Binder design against a Bacteroidota AAA family ATPase

The target was an AAA family ATPase from Bacteroidota, possibly a single domain of it. Its sequence: MTKAVFIAAAEPYSGKSLVSLGLVNMLLGQARKVGYFKPIIDYDPPQQRDPHIDTVLSYFKLPLNYDDTYAFTRPEALRLMEADAQGELIDQVIHKFKQWEDNYDFTVVEGSDYLGMGTAIEFDANVSIAKNLGVPVILVVSGRARARPR

The starting design was a 70-residue minibinder: MKEKEQIFEQNGEEIHRIRMYQKGNVLIVETDDIDIDYKEGDVIVTVKDDDGEREHIISSLDEYLKLLFS

Co-folded model of the target and the binder:
């Protein structure tokens, strides 16, 4: 039931990665074996690496390979959604997630950053992933937007 | 859980704050607009606001992160 959590953003630059770092840090402080998975990334390996993944793995010295921490780049995920192949996308994400699930006490799953400014299709992919993983959701939003009058 | 607010300071100066509350089955975390970079063993936290960007080099990230969910 509580083997994972999905940390989502509704917008770019929401502080989602800081929340992810904080949660991993808390779980490690509880002597838990912590997994980390970011299903869809904006960067194209091997030419560009997701700096948030690198930060999590490097800072906490997690015994995870970078290539194991994600499933698709954003273009790959969008291509599958546009091709009406959502089932294939979900199956591969779940398959990759389950390969590591039994080896960790708790896995932090980090949603898309939306650095390409997000699309309805990308939002739908992230929602579908969260629903099919069946894990609790933490939604990170900008507090500045809430505090500013329109 | 109704609402919790956590203020984070460095050298007596507020870096940012978060606000957490439950809405339906989802935990909402309201944060400043921030960016994190890991460079040469340092964590650089950039807080963005209406007046610009402020960089903070976090020398004790472990202590800082413990406060995030304390």
């Amino acid at each position: 039931m509580t083997k994972a959590v999905f940390i989502a953003a509704a917008e770019p630059y929401s502080g989602k990665s800081l929340v992810s770092l904080g949660l991993v840090n808390m779980l490690l402080g509880q002597a838990r074996k912590v997994g980390y998975f970011k299903p869809i990334i904006d960067y194209d390996p091997p030419q560009q690496r997701d700096p948030h993944i690198d930060t999590v793995l490097s800072y906490f010295k997690l015994p995870l390979n970078y290539d194991d921490t994600y499933a698709f780049t954003r273009p790959e995920a969008l291509r599958l959604m546009e091709a009406d192949a959502q089932g294939e996308l979900i199956d591969q994400v779940i398959h990759k997630f389950k390969q590591w699930e039994d080896n960790y006490d708790f896995t932090v799953v980090e949603g898309s950053d939306y650095l390409g400014m997000g699309t309805a299709i990308e939002f739908d992919a992230n929602v579908s992933i969260a629903k099919n993983l069946g894990v609790p959701v933490i939604l990170v939003v900008s507090g500045r937007a809430r505090a500013r009058p329109r | 859980m109704k609402e919790k607010e956590q203020i984070f300071e460095q050298n007596g100066e507020e870096i940012h704050r978060i606000r957490m509350y439950q809405k339906g089955n989802v935990l909402i975390v309201e944060t400043d607009d921030i960016d994190i970079d890991y460079k040469e063993g340092d964590v650089i936290v950039t807080v963005k606001d209406d007046d610009g960007e402020r960089e903070h080099i976090i020398s004790s990230l472990d202590e800082y992160l413990k406060l995030l969910f304390s």

The site comprised the target's strand from V137 to S142, loops bearing S14, G15, G143 and R144, and helical surfaces including L18, V19, L21 to L23, N25, M26 and Y59. Each candidate was made from, and compared with, the best design so far, called the incumbent. Replacements always refer to the binder. Every structure and binding effect here was computed, not measured.

1. For D50Q, the predicted change in binding was essentially none. The binder's loop residue D50 had formed salt bridges with target R144 and R148, while neutral glutamine made no lasting contact. Those charge pairs apparently added little, perhaps because water competes well for exposed charges. The starting design remained the incumbent.

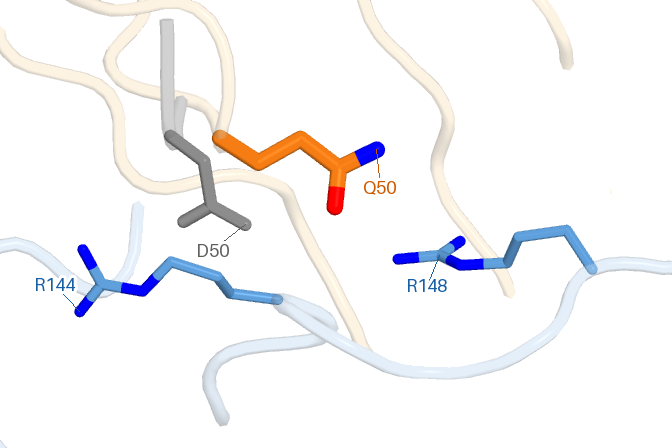
D50Q near target R144 and R148, with the old side chain gray, the new one orange and target residues blue. In every panel, a dashed line is a polar contact in that particular model; a bond that most other predictions lack is treated as absent in the text.

2. Applied together, L27Y, E30A and K66T were predicted to be highly detrimental, and were dropped. In the binder's third strand, L27 had paired its backbone with target V137 and L139 and rested against I138, while E30 had met target V141 and formed a salt bridge with R146. Helical K66 had only grazed target N25. Tyrosine may have crowded the strand pairing, but no reliable complex emerged to show this.

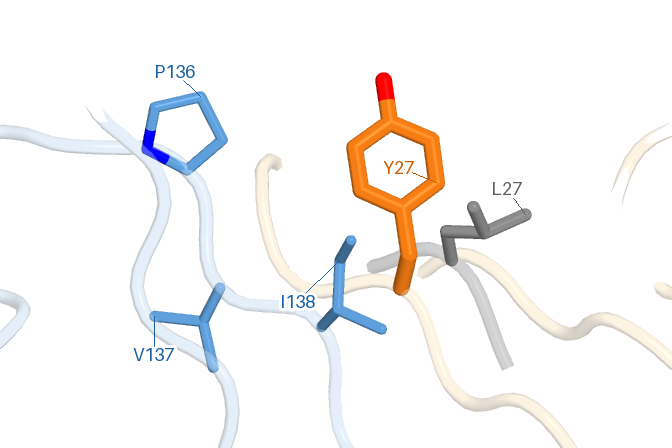
L27Y with target P136, V137 and I138.

3. With Y21V, L27D and T31E engineered in, the binder was expected to be a much looser partner. Its Y21, in the second strand, had hardly reached target R146, but L27 and T31 had both hydrogen-bonded to the target strand's backbone, T31 at V141 and G143. Burying carboxylates there would plausibly be costly, although the binding geometry was too uncertain to confirm it. The incumbent stayed.

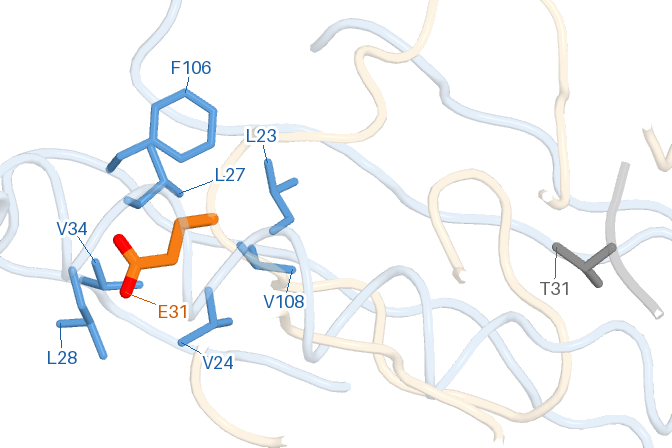
T31E laid onto the earlier design's pose, with target L23, V24, L27, L28, V34, F106 and V108.

4. The computed effect of D62L was about null. The binder's helical D62 had made hydrogen bonds involving backbone with target N25 and Y59; leucine instead lay against L21, N25 and Y59. Elsewhere, binder E30 lost its salt bridge and I36 left target L21. Gains and losses seemed to cancel, and the replacement was not kept.

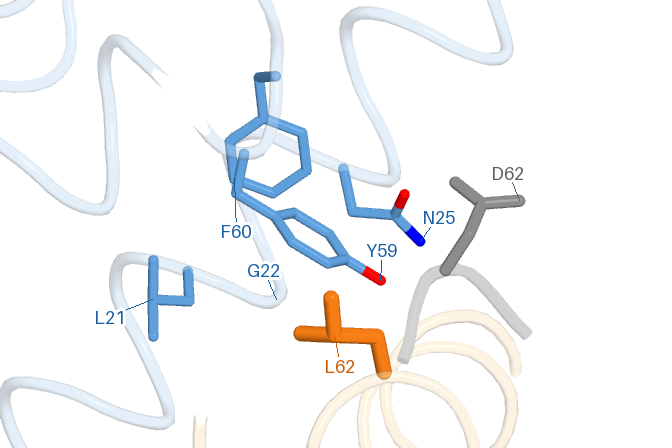
D62L, with the old binder laid onto the new pose, beside target L21, G22, N25, Y59 and F60.

5. For Q6M, D32R and Y64K, the prediction was strongly favorable. Binder position 6, in the first strand, touched nothing steadily either way. Loop residue 32 stayed at the fringe near target S14 and G15, and helical position 64 lost its contact with target L18. Meanwhile, binder V29 moved from target V140 to V19, L65 gained Y59, and E30 lost its salt bridge. The helix and strand may have seated better, but no single replacement could be credited. This candidate became the incumbent.

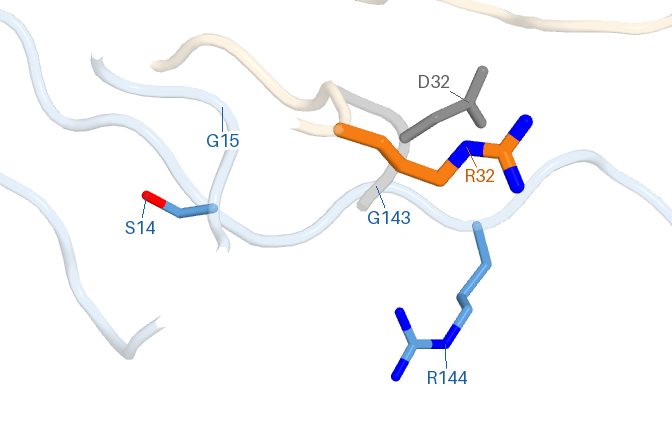
D32R with target S14, G15, G143 and R144.

6. Introduced together, E14Q, R17N, L27Q and F69I were a large predicted setback, and were discarded. Binder E14 and R17, in the second strand, had lacked stable contacts. L27, however, had adjoined target I138, and helical F69 had nestled among target V19, G22, L23 and M26. A polar glutamine and a smaller isoleucine probably served those nonpolar surfaces poorly, though no trustworthy complex was obtained.

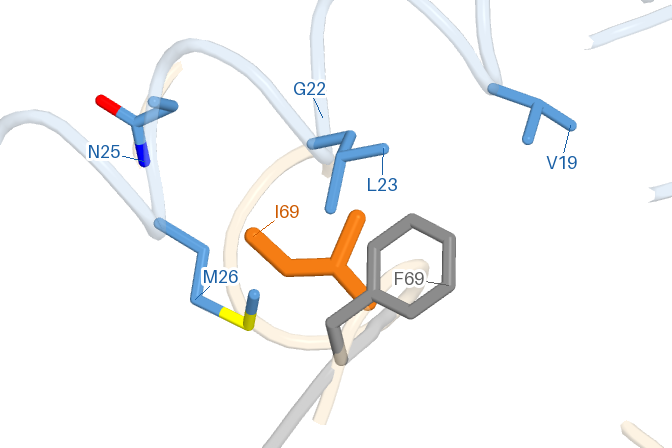
F69I with target V19, G22, L23, N25 and M26.

7. The modelled change for R32Q, I36A and F69E was a large decrease in binding. Binder R32 had been peripheral, while loop residue I36 had leaned on target L21 and T55. Alanine removed most of that side chain, and glutamate offered a charge to the hydrophobic hollow that F69 had filled. Either could explain why the model found no convincing placement. The incumbent stood.

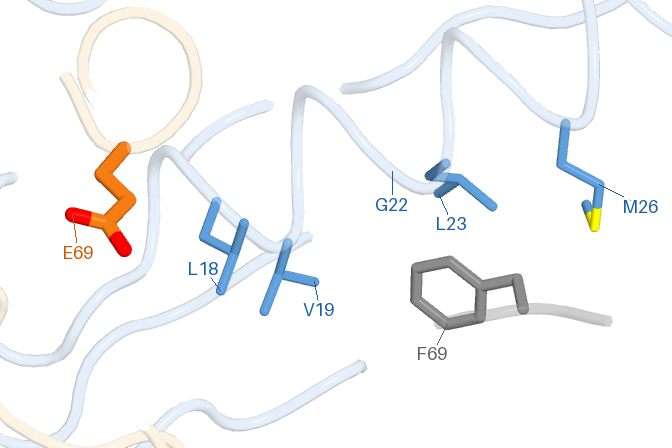
F69E laid onto the earlier design's pose, with target L18, V19, G22, L23 and M26.

8. Applied alone, T31L was predicted to be roughly neutral. At the end of the binder's third strand, leucine retained threonine's contact with target G15 and its backbone bonds to V141 and G143, and also reached V140. The position evidently had room for a larger nonpolar group, without a clear benefit here. The replacement was not adopted.

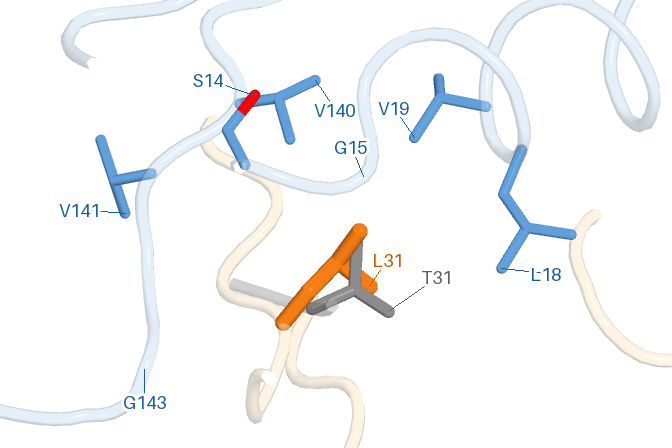
T31L with target S14, G15, L18, V19, V140, V141 and G143.

9. Given E14R, E30D and D62E, the binder was expected to hold the target far more loosely. Binder position 14 remained out of contact, and the shorter D30 still met target V141, but E62 lost the hydrogen bond to target Y59. Binder L68 also left target L18, while T31 traded contact with G15 for hydrogen bonds to the S14 and V141 backbone. A loosened helix and aspartate's poor strand propensity were both possible causes. The candidate was set aside.

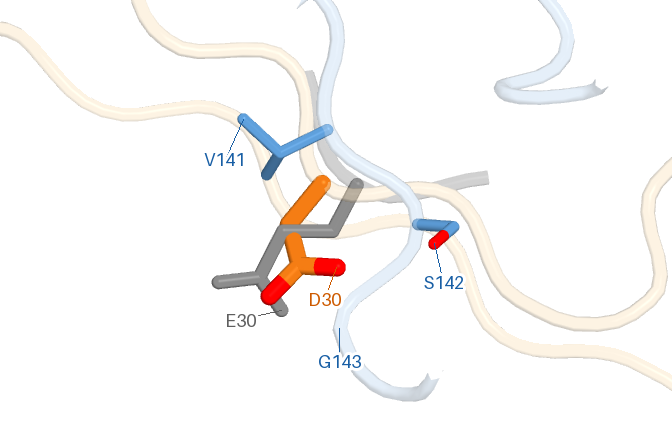
E30D with target V141, S142 and G143.

10. The computed effect of R17D, R32N, D33Q and L65W was strongly unfavorable. Binder R17 and R32 had made little or no contact, and loop residue D33 had touched target Y13. Helical L65 had fitted against target L21, G22, N25 and Y59, where tryptophan may have been too bulky. Without a dependable complex, that remained a guess. None was retained.

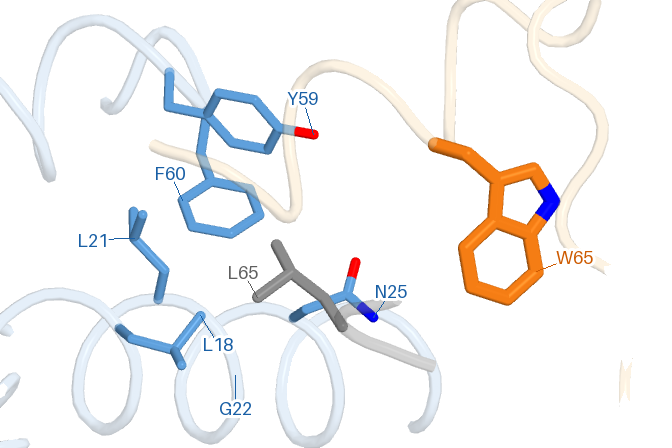
L65W laid onto the earlier design's pose, with target L18, L21, G22, N25, Y59 and F60.

11. For I34T, the prediction was favorable. This binder loop position had touched target G15 and L18 in the starting design, but neither the incumbent's isoleucine nor the new threonine held a stable contact. The contacts therefore did not explain the gain; a polar group may simply have suited the loop better. This candidate became the incumbent.

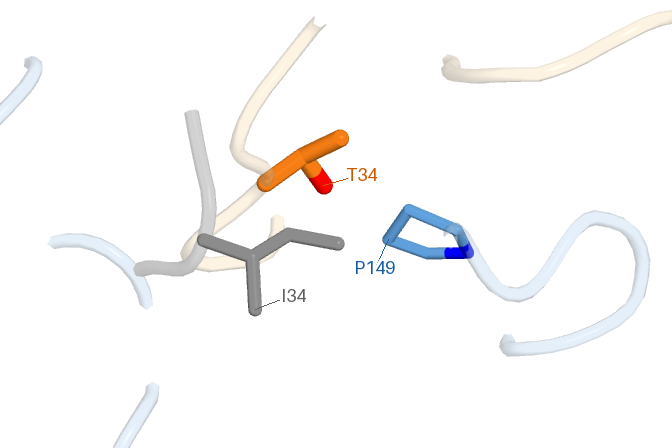
I34T with target P149.

12. Introduced as a set, E14L, V26K and I28S were a major predicted setback, and were dropped. Binder E14 had been out of contact, whereas V26 and I28 had covered target V137 and L139. Such beta-branched, nonpolar residues favor strands and shield their hydrogen bonds from water. Lysine and serine probably did both less well, and no reliable binding mode was found.

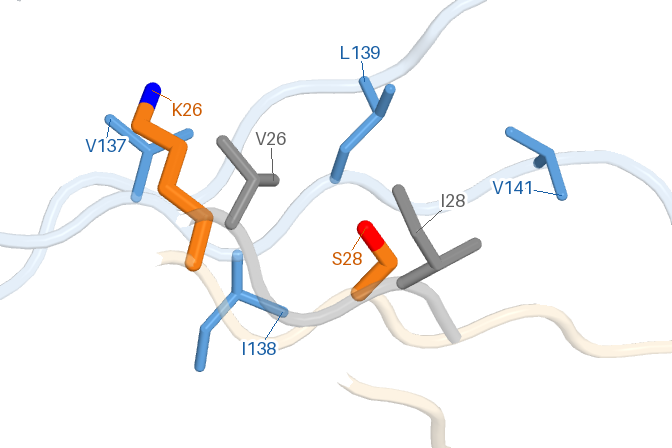
I28S and V26K with target V137, I138, L139 and V141.

13. For V29L, the modelled change was a large decrease in binding. Binder V29 had sat midway along the paired strand, bonding to the backbone of target L139 and V141, with its side chain against V19. Leucine is only one carbon larger, yet the complex could no longer be placed with confidence. This isolated replacement suggested tight space, a need for beta-branching, or both. Valine stayed.

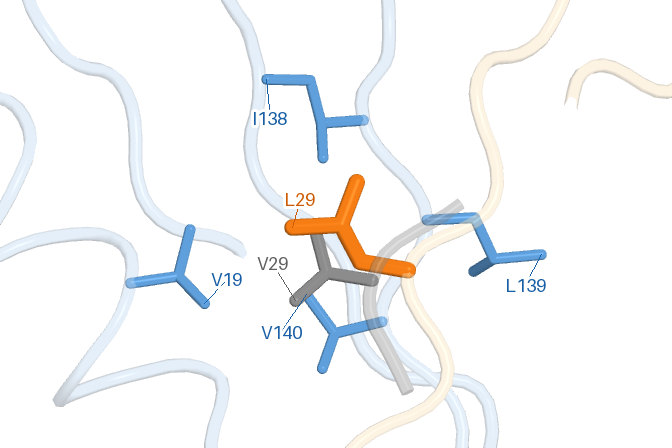
V29L with target V19, I138, L139 and V140.

14. Applied together, L27Y, R32S, D33G and D62F were predicted to be very detrimental. In this incumbent, binder R32 had lain along target G143, R144 and A145, D33 had skimmed the loop around S14, and D62 had bonded to Y59. No credible complex formed in the model. Tyrosine again displaced leucine beside target I138, which deepened suspicion of position 27 without isolating it. The incumbent remained.

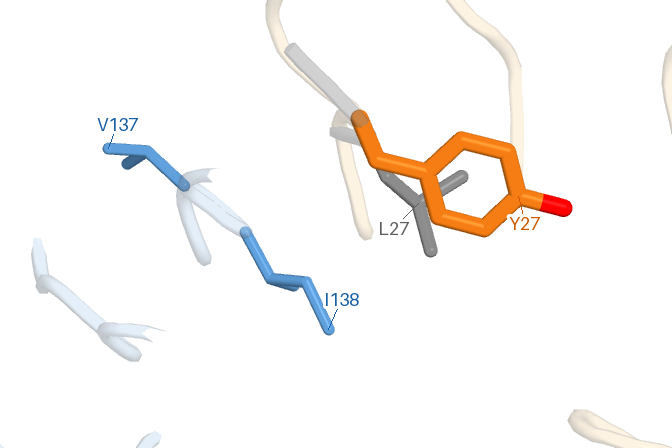
L27Y with target V137 and I138.

15. With D33T, the binder was expected to be a looser partner. Its D33 had only brushed target Y13, S14 and G15, and threonine made no lasting contact. The pose shifted: binder V29 gained target V140, and T31 exchanged contact with G15 for bonds to the S14 and V141 backbone. Aspartate may have helped set the loop's shape, and it was kept.

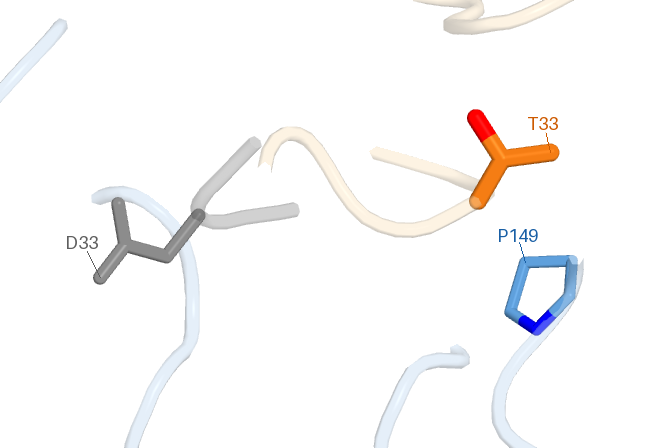
D33T, with the old binder laid onto the new pose, beside target P149.

16. The computed effect of K64M was close to null. In this incumbent, the binder's helical K64 rested against target L18, and methionine did likewise. Both have long, flexible chains, so the charged tip seemed unimportant. Lysine remained.

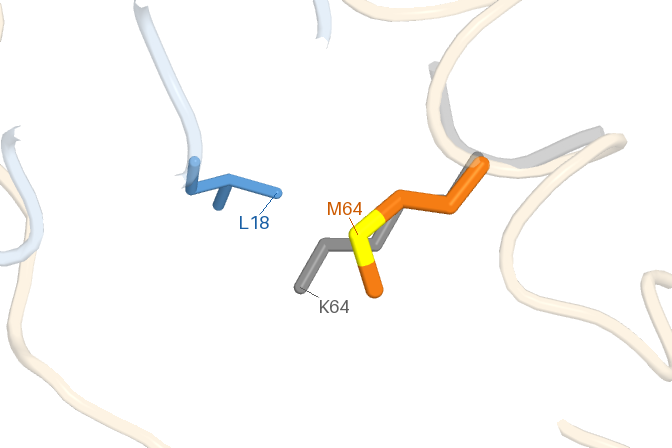
K64M with target L18.

17. For Q10R, H16D, T31L and E40L, the prediction was favorable. Binder positions 10, in a strand, and 40, in a loop, made no stable contact before or after, and position 16 gave up a faint one with target L18. L31 kept its backbone bonds and added target L18 and V140 to G15. Binder V29 also gained target I138, R32 bonded to R144 through backbone, and D33 met G15. Fuller packing may have helped, but T31L had been neutral alone earlier, so credit belonged to the set. This became the incumbent.

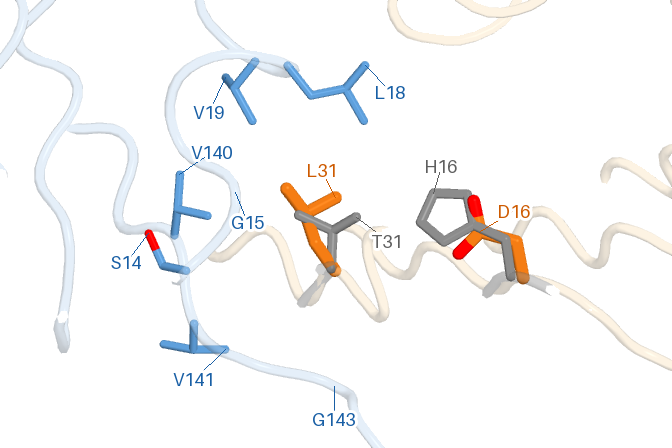
T31L and H16D with target S14, G15, L18, V19, V140, V141 and G143.

18. Introduced into this binder, K64F was a predicted setback. Phenylalanine still touched target L18, and binder T34 gained G15, but the recently acquired contacts of binder V29 with I138, L31 with L18 and R32 with the R144 backbone bond disappeared. The rigid ring may have disturbed packing that flexible lysine and methionine tolerated. It was not kept.

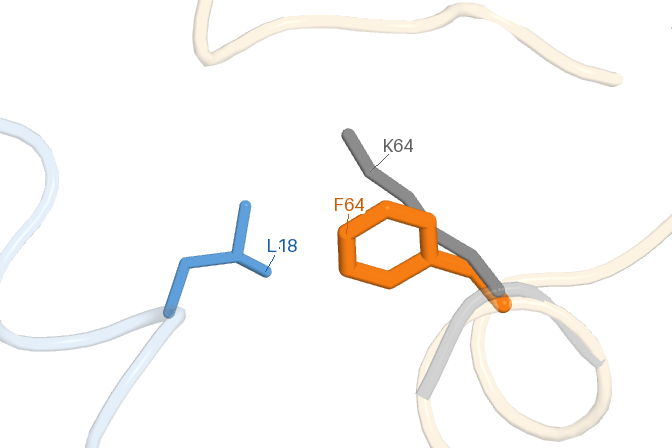
K64F with target L18.

The best design was candidate 17, carrying Q6M, Q10R, H16D, T31L, D32R, I34T, E40L and Y64K. Its interface was modelled with confidence, and its predicted binding was far better than at the start. Its sequence: MKEKEMIFERNGEEIDRIRMYQKGNVLIVELRDTDIDYKLGDVIVTVKDDDGEREHIISSLDEKLKLLFS

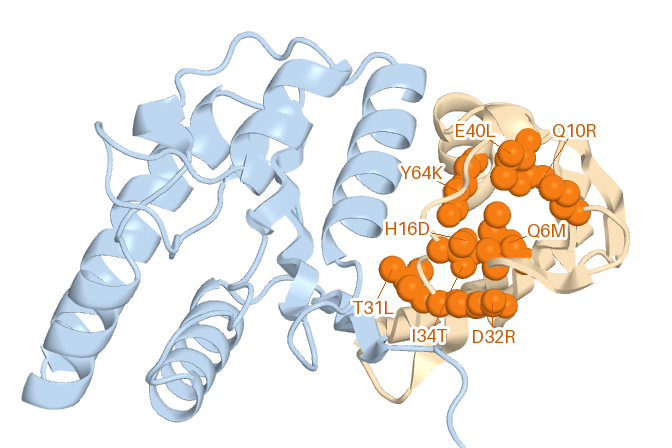
The final complex, with the target pale blue, the binder pale orange and side chains differing from the start as orange spheres.

For this target, the predictions favored a binder strand, residues 26 to 31, paired backbone to backbone with target V137 through G143. They favored nonpolar side chains at binder 26 to 28 and valine at 29, with threonine or leucine accepted at 31. Beside the strand, they favored a helix placing L61, L65, L68 and F69 against the target's surface from L18 to M26 and Y59, with a flexible chain at 64. In the binder's loop, D33 and T34 were preferred, and R32 and D33 ultimately engaged target R144; the salt bridges of D50 appeared dispensable.

The clearest replacements to avoid were V29L, D33T and K64F. The predictions also disfavored polar or charged groups at binder 26 to 28, aromatic bulk at 27 or 65, and loss of the ring at 69, although that evidence came only from combined replacements.